# Fitting a minibinder to a Parcubacteria plasmid stabilization protein

The starting design was a helical minibinder of 94 residues, set against a plasmid stabilization protein from the Parcubacteria group. All structures and outcomes here were computed, and none was measured experimentally.

Target sequence: MYTILQTSSARRQYKKLPRDVAENVAKLFTGEFAEDPFSSTLDIVKLKVPISGYRIRAGDYRILYTVEKKQITVYSIKHRKDAYRR

Starting binder sequence: SRVRRGARLSRRLLRMDEDDPDFADAMDEVADILHEISEAADRGEGVLGSDRLYRRFFYYYGYFQDAVYERGAREAKYYLRRLLRVLRAAIRLQ

Folding the sequences together gives this model.
């Protein structure tokens, strides 16, 4: 099972989530995602240079993370409308 | 084909106002088809028709992803215009 870490900015973004969204993200972090961050049953896309890691969709949210050894580092959690705005 | 669909969806998104209520859905559709094209290209299916178009696709696709997730729609549209040119060139090679 992978250890989930959050960057400072991802932790701040997580704290701003609506309660129901935060609960769903927490379930993701304690479930299948934490067991296999490459699972084909999850909506995961590998990101290409210059952006690093992977993106998983969680409802209207996009979560960016990297994987090194047995650690998942979440570095961005954004609503798709906030991600697509300037 | 995926390339033709990619070109159609890209052109439609590029004509949309960023305040359009359908903009986020349109962006997701574009992201999805570009991902499908990228996977087909990585499997060696020859969907882009040449090594030059393959390299240009992946260069702009990476910057498009960076713009979508980290920068914003203006930058995403900039790289999408480049991707559309690549897709149109790939269509002409077919």
């Amino acid at each position: 099972m992978y250890t989930i870490l959050q960057t400072s900015s991802a932790r701040r973004q997580y704290k701003k989530l609506p309660r129901d969204v935060a609960e769903n993200v927490a379930k993701l972090f304690t479930g299948e995602f934490a067991e296999d961050p490459f699972s084909s049953t999850l909506d995961i896309v590998k990101l290409k240079v210059p952006i690093s890691g992977y993106r998983i969709r969680a409802g209207d949210y996009r979560i960016l993370y990297t994987v090194e050894k047995k650690q998942i580092t979440v570095y961005s959690i954004k609503h798709r409308k906030d991600a697509y705005r300037r | 084909s995926r390339v033709r669909r990619g070109a159609r969806l890209s052109r439609r998104l590029l004509r949309m106002d960023e305040d359009d209520p359908d903009f986020a859905d349109a962006m997701d559709e574009v992201a999805d088809i570009l991902h499908e094209i990228s996977e087909a290209a990585d499997r060696g299916e020859g969907v882009l028709g040449s090594d030059r178009l393959y390299r240009r696709f992946f260069y702009y696709y990476g910057y498009f992803q960076d713009a979508v997730y980290e920068r914003g729609a203006r930058e995403a549209k900039y790289y999408l215009r480049r991707l559309l040119r690549v897709l149109r060139a790939a269509i002409r090679l077919q």

Two binder helices made most of the contact. On helix 2, Asp25, Asp28, Asp32 and Asp42 formed salt bridges with the target's Arg57, Arg62, Arg80 and Lys48, while Ala24 and Met27 lay against its Tyr84. Helix 3 followed the target loop from Leu47 to Ile51 and placed Tyr69 against the neighbouring strands. Each new design was compared with the best so far, called the working design.

## 1. Tyr69Phe

Tyr69Phe was predicted to impair binding. On binder helix 3, tyrosine had nestled among the target's Leu47, Ile51, Arg55, Arg62 and Leu64, and phenylalanine kept all but Leu47. The missing hydroxyl may have helped fill a site that is partly greasy and partly polar. Tyrosine stayed.

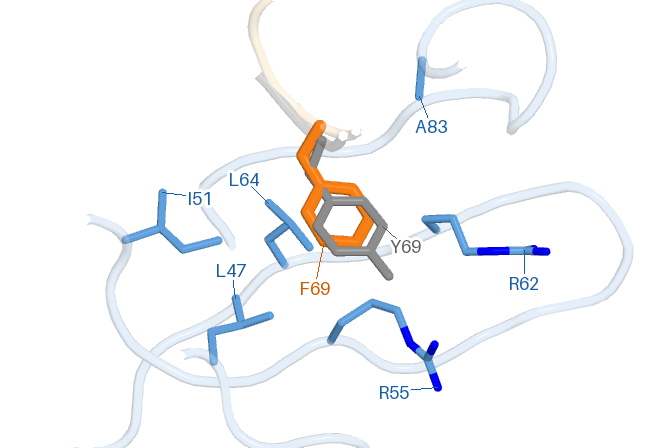
Tyr69Phe beside target Leu47, Ile51, Arg55, Arg62 and Leu64, with the old side chain gray, the new one orange and target residues blue. Throughout, dashed lines are the polar contacts of just the one model drawn; a bond that most other predictions lack is treated as absent in the text.

## 2. Met27Leu/Arg71Asn

Predicted affinity was far lower with Met27Leu/Arg71Asn. Leucine on helix 2 rested against target Tyr84 as methionine had, and position 71 on helix 3 only grazed target Arg86 before and after. Binder Tyr69 lost touch with target Ile51, but the contacts offered little explanation for so large a drop. Both changes were discarded.

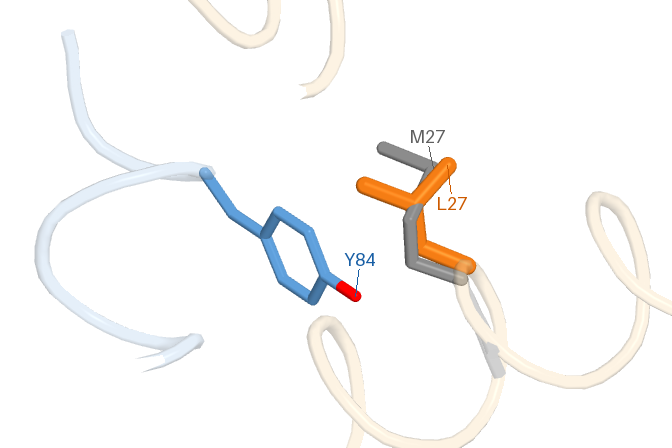
Met27Leu next to target Tyr84.

## 3. Asp25Tyr

Asp25Tyr was predicted to destabilize the complex severely and was dropped. The aspartate on helix 2 had formed a salt bridge with target Arg80, which tyrosine hardly reached. A bulky neutral ring was probably a poor substitute for that charge pairing.

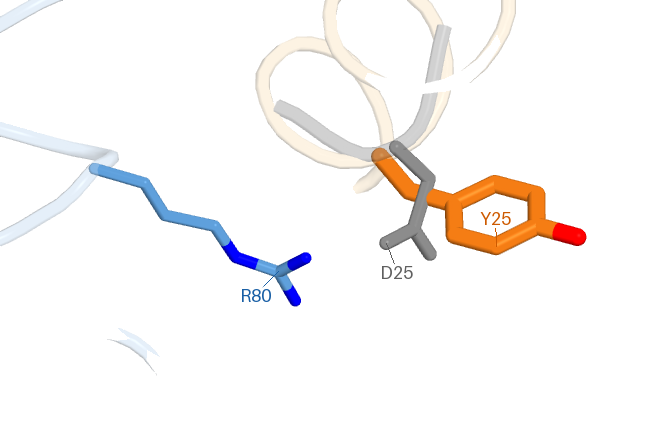
Asp25Tyr next to target Arg80.

## 4. Ala24Asp

With Ala24Asp, predicted affinity was higher. Aspartate on helix 2 kept alanine's contacts with target Arg80 and Tyr84 and added a salt bridge to Arg85. The binder's Glu18 and Phe23 also engaged Arg85, and its Asp66 reached target Ile51. A negative charge likely suited this strongly positive end of the target. This became the working design.

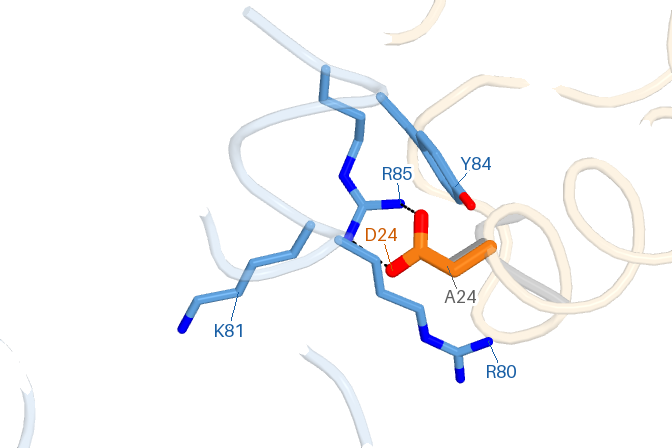
Ala24Asp among target Arg80, Lys81, Tyr84 and Arg85.

## 5. Ala31Leu/Asp42Glu

Ala31Leu/Asp42Glu, both on helix 2, was predicted to improve binding. Alanine had only brushed target Arg57, whereas leucine packed against Tyr84, and glutamate preserved the salt bridge to target Lys48. Binder Ala73 lost its backbone hydrogen bond to Tyr84. Extra hydrophobic cover for that ring was a plausible benefit, though neither change was tested alone. Both joined Asp24 in the working design.

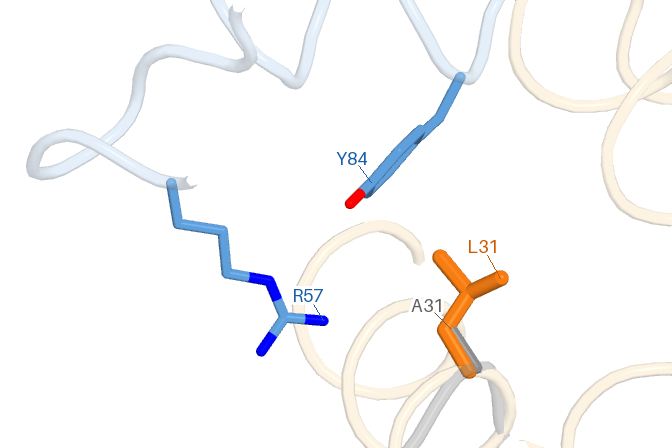
Ala31Leu near target Arg57 and Tyr84.

## 6. Glu18Gln/Glu42Lys

The pair Glu18Gln/Glu42Lys lowered predicted affinity and was set aside. Binder loop residue 18 lost its backbone hydrogen bond to target Arg85, and residue 42 its salt bridge to Lys48. Despite new contacts elsewhere, binder Phe58 and Tyr61 also left Lys48, and Tyr63 left target Pro50. Repulsion between the two lysines may have contributed.

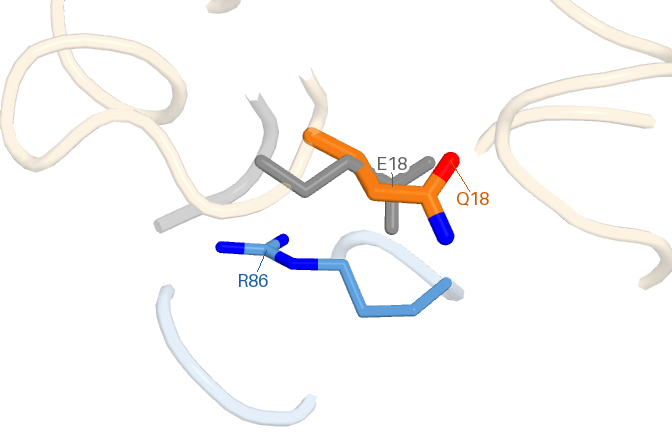
Glu18Gln near target Arg86.

## 7. Arg71Gln

Arg71Gln was predicted to destabilize the complex, so arginine remained. Either side chain made only glancing contact with target Arg86, leaving the result unexplained by the interface. Arginine might instead have supported the binder's own structure.

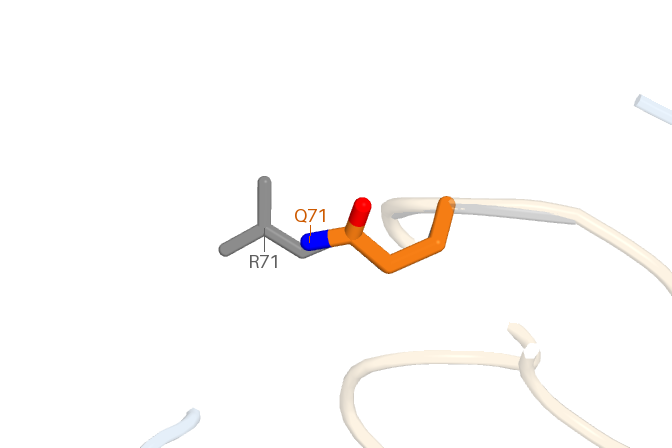
Arg71Gln, with no target residue close enough to be drawn.

## 8. Glu42Asp/Tyr69Leu

Predicted affinity fell with Glu42Asp/Tyr69Leu, and neither change was kept. Aspartate still paired with target Lys48. Leucine retained the target's hydrophobic Leu47, Ile51 and Leu64 but lost Arg55, Arg62 and the backbone hydrogen bond that Tyr69 had by then formed with Arg86. An aromatic ring can lie along arginine side chains, which may explain part of the difference.

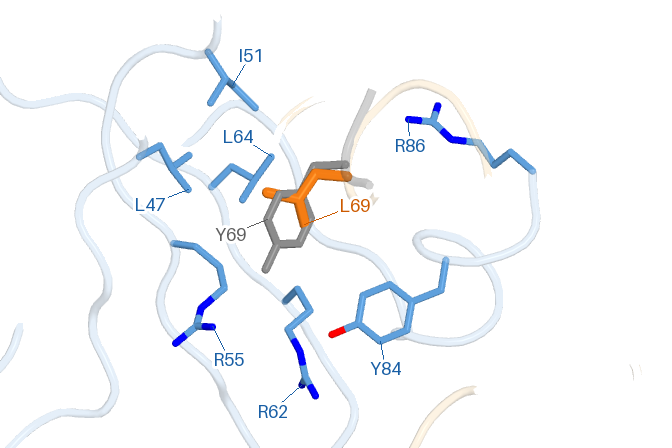
Tyr69Leu among target Leu47, Ile51, Arg55, Arg62 and Leu64.

## 9. His35Trp/Gln65Phe

His35Trp/Gln65Phe was predicted to impair binding greatly and was rejected. His35 on helix 2 had touched target Val45, while Gln65 on helix 3 had lain against Leu47 and hydrogen-bonded to the backbone of Lys48. The new design could not be placed reliably on the target. Crowding by the larger rings was possible, and phenylalanine's side chain cannot make that hydrogen bond.

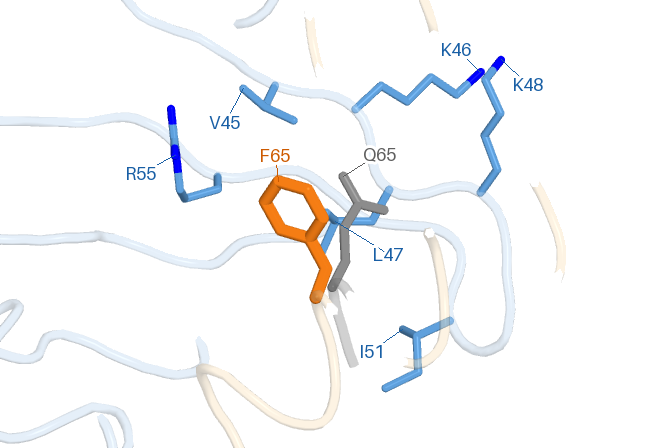
Gln65Phe near target Val45, Lys46, Leu47 and Lys48.

## 10. Asp24Glu

Asp24Glu left predicted affinity essentially unchanged, and the working design kept aspartate. Glutamate held on to target Arg80 and Tyr84 and added Lys81, but gave up the Arg85 salt bridge. Binder Glu70 also lost its backbone hydrogen bond to target Arg86. Negative charge in this neighbourhood seemed to matter more than one particular pairing.

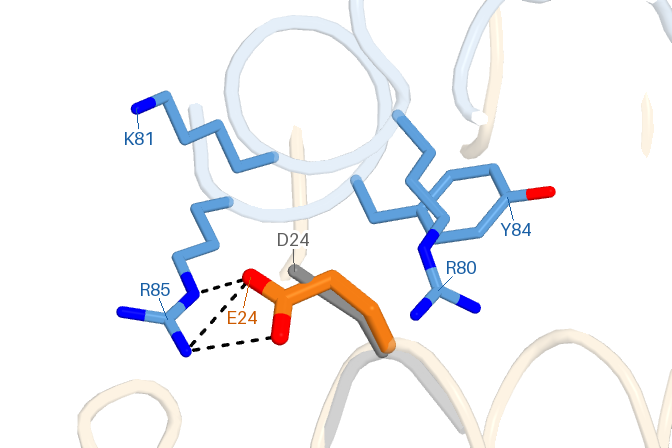
Asp24Glu among target Arg80, Lys81, Tyr84 and Arg85.

## 11. Gln65Glu

Gln65Glu gave a much lower predicted affinity and went no further. Glutamate lost the hydrogen bond to the backbone of target Lys48 and only skimmed Val45, Lys46 and Leu47. Binder Glu42, Phe58 and Tyr61 all lost hold of Lys48 too. Glutamine's amide can donate a hydrogen bond and a carboxylate cannot, so it may have anchored this whole loop.

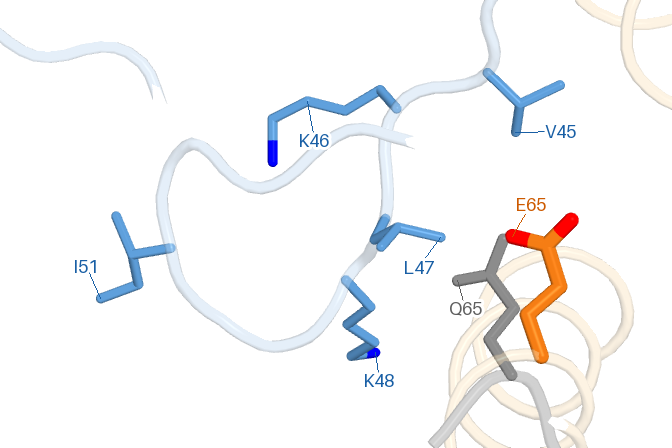
Gln65Glu beside target Val45, Lys46, Leu47 and Lys48.

## 12. Gly62Ala/Glu70Phe

Together on helix 3, Gly62Ala/Glu70Phe were predicted to destabilize the complex strongly. Alanine, like glycine, scarcely touched the target loop around Pro50. Phenylalanine traded Glu70's backbone hydrogen bond with target Arg86 for packing against Ile51 and Leu64. Binder Asp24 switched from target Arg85 to Arg86, and binder Tyr63 left Pro50. The added bulk may have shifted the fit, and both changes were abandoned.

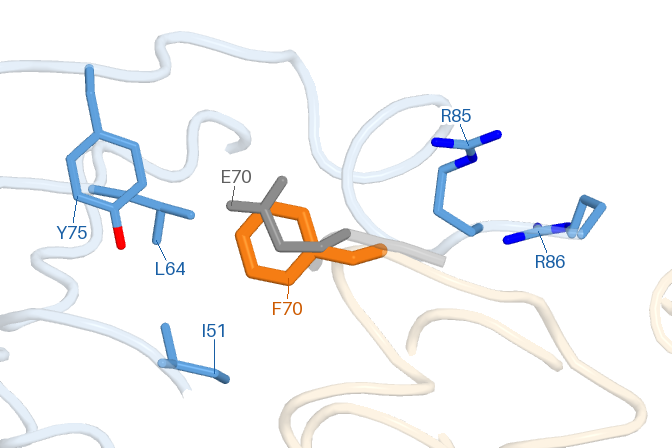
Glu70Phe near target Ile51, Leu64, Tyr75, Arg85 and Arg86.

## 13. Asp25Trp

Asp25Trp was predicted to impair binding sharply, so aspartate stayed. The salt bridge with target Arg80 vanished, and tryptophan found no lasting contact. Binder Glu18 and Asp24 moved from target Arg85 to Arg86, and Tyr69 lost target Leu47. As with tyrosine earlier, a large ring apparently could not replace the charge.

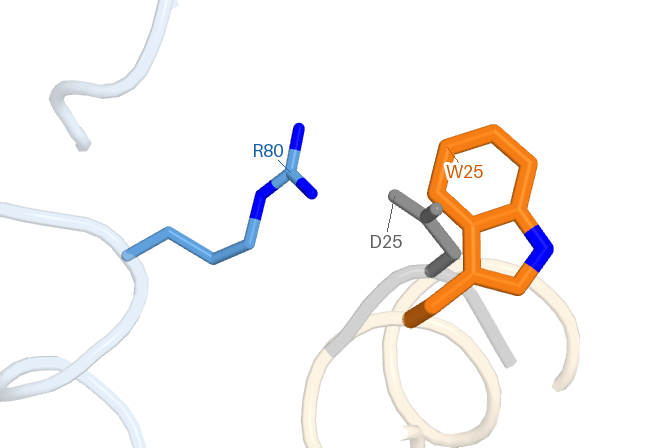
Asp25Trp next to target Arg80.

## 14. Asp28Pro

Predicted affinity dropped steeply with Asp28Pro, which was discarded. From helix 2, aspartate had bridged the target's Arg57, Arg62 and Arg80 and both hydrogen-bonded to and packed against Tyr84. No trustworthy binding position emerged with proline. It removed that central charge and probably also distorted the helix, since proline lacks a backbone amide hydrogen.

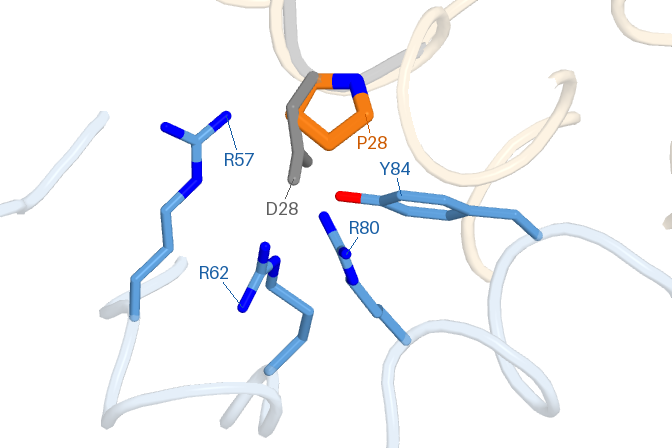
Asp28Pro laid onto the earlier design's pose, with target Arg57, Arg62, Arg80 and Tyr84.

## 15. Asp24Arg/Asp66Tyr

Asp24Arg/Asp66Tyr was predicted to destabilize the complex greatly. Arginine gained a hydrogen bond to the backbone of target Lys81 but lost the Arg85 salt bridge. On helix 3, tyrosine gave up aspartate's contacts with target Pro50 and Ile51 and merely brushed Val49. Removing two acids and adding a base probably suited this positive surface poorly. Both aspartates were retained.

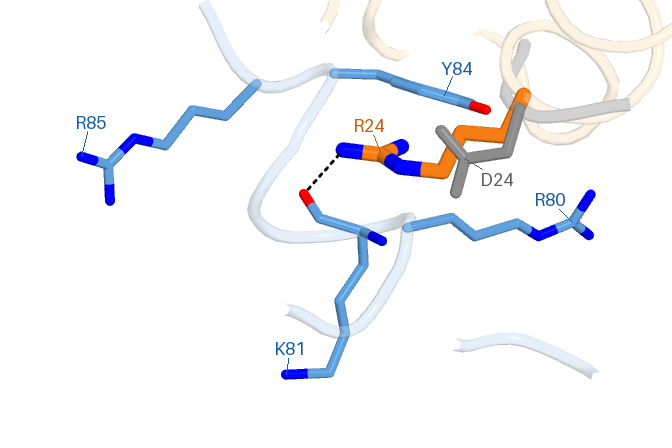
Asp24Arg among target Arg80, Lys81, Tyr84 and Arg85.

## 16. Tyr61Glu/Asp66Ile

For Tyr61Glu/Asp66Ile, both on helix 3, predicted affinity was far lower. Glutamate kept tyrosine's contact with target Lys48 and added a salt bridge, while isoleucine touched Val49 in place of Pro50 and Ile51. Binder Tyr63 and Tyr69 also lost Pro50 and Ile51, respectively. The new charge pair apparently could not offset the disturbed loop packing, and the changes were dropped.

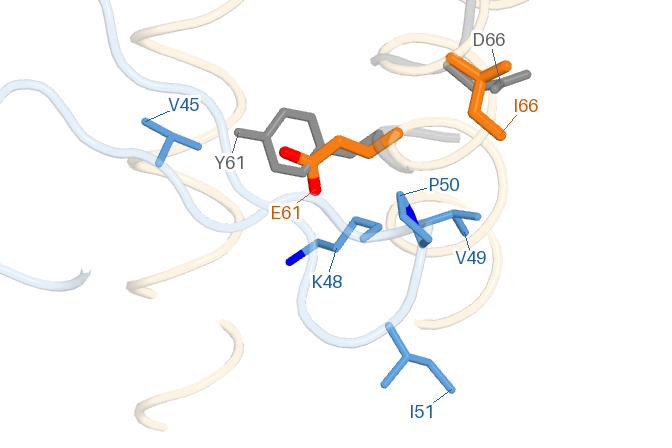
Tyr61Glu and Asp66Ile along target Lys48, Val49, Pro50 and Ile51.

## 17. Asp32Pro/Glu42Leu

Asp32Pro/Glu42Leu was predicted to impair binding severely and was not adopted. These helix 2 acids had paired with target Arg57 and Lys48, and the altered binder's position was too uncertain to interpret. Lost charges, a helix bent by proline, or both could have been responsible.

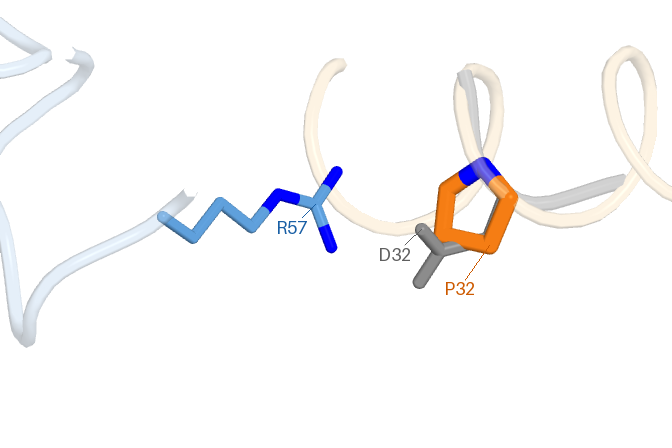
Asp32Pro laid onto the earlier design's pose, with target Arg57.

## What the target wants from a binder

The best overall was design 5, carrying Ala24Asp/Ala31Leu/Asp42Glu. Its predicted affinity was far higher than that of the starting design, and its interface was modelled with confidence.

Final binder sequence: SRVRRGARLSRRLLRMDEDDPDFDDAMDEVLDILHEISEAAERGEGVLGSDRLYRRFFYYYGYFQDAVYERGAREAKYYLRRLLRVLRAAIRLQ

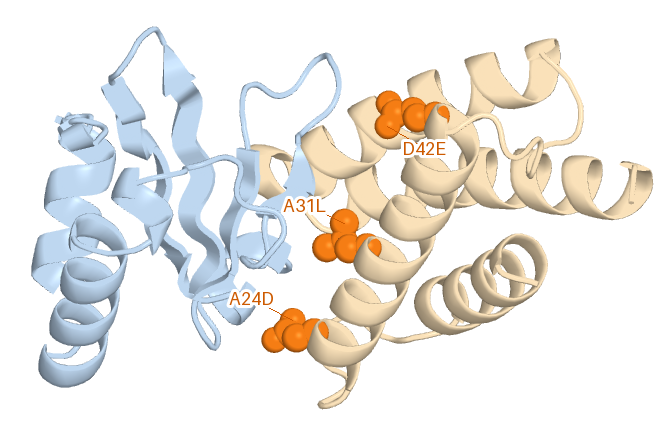
The whole final complex, with the target pale blue, the binder pale orange and the side chains that differ from the start as orange spheres.

The predictions favored an acidic face on binder helix 2: Asp or Glu at 24 near target Arg80 and Arg85, Asp25 against Arg80, Asp28 among Arg57, Arg62 and Arg80, Asp32 against Arg57, and an acid at 42 for Lys48. Binder Met27, Leu31 and Val68 supplied hydrophobic cover for target Tyr84.

On helix 3, they favored glutamine's neutral amide at 65 for the target backbone, and tyrosine at 69 for the mixed hydrophobic and arginine patch. Binder Phe58, Tyr61, Tyr63 and Asp66 lined the target loop from Lys48 to Ile51, and Arg71 was worth keeping despite minimal contact.

The predictions argued against large rings at 25, a charge at 65 and proline within helix 2. Designs that turned interface acids into bases also fared poorly, although each carried a second change. Even on this positive target, an added acid was predicted to help only where the surrounding packing and hydrogen bonds survived.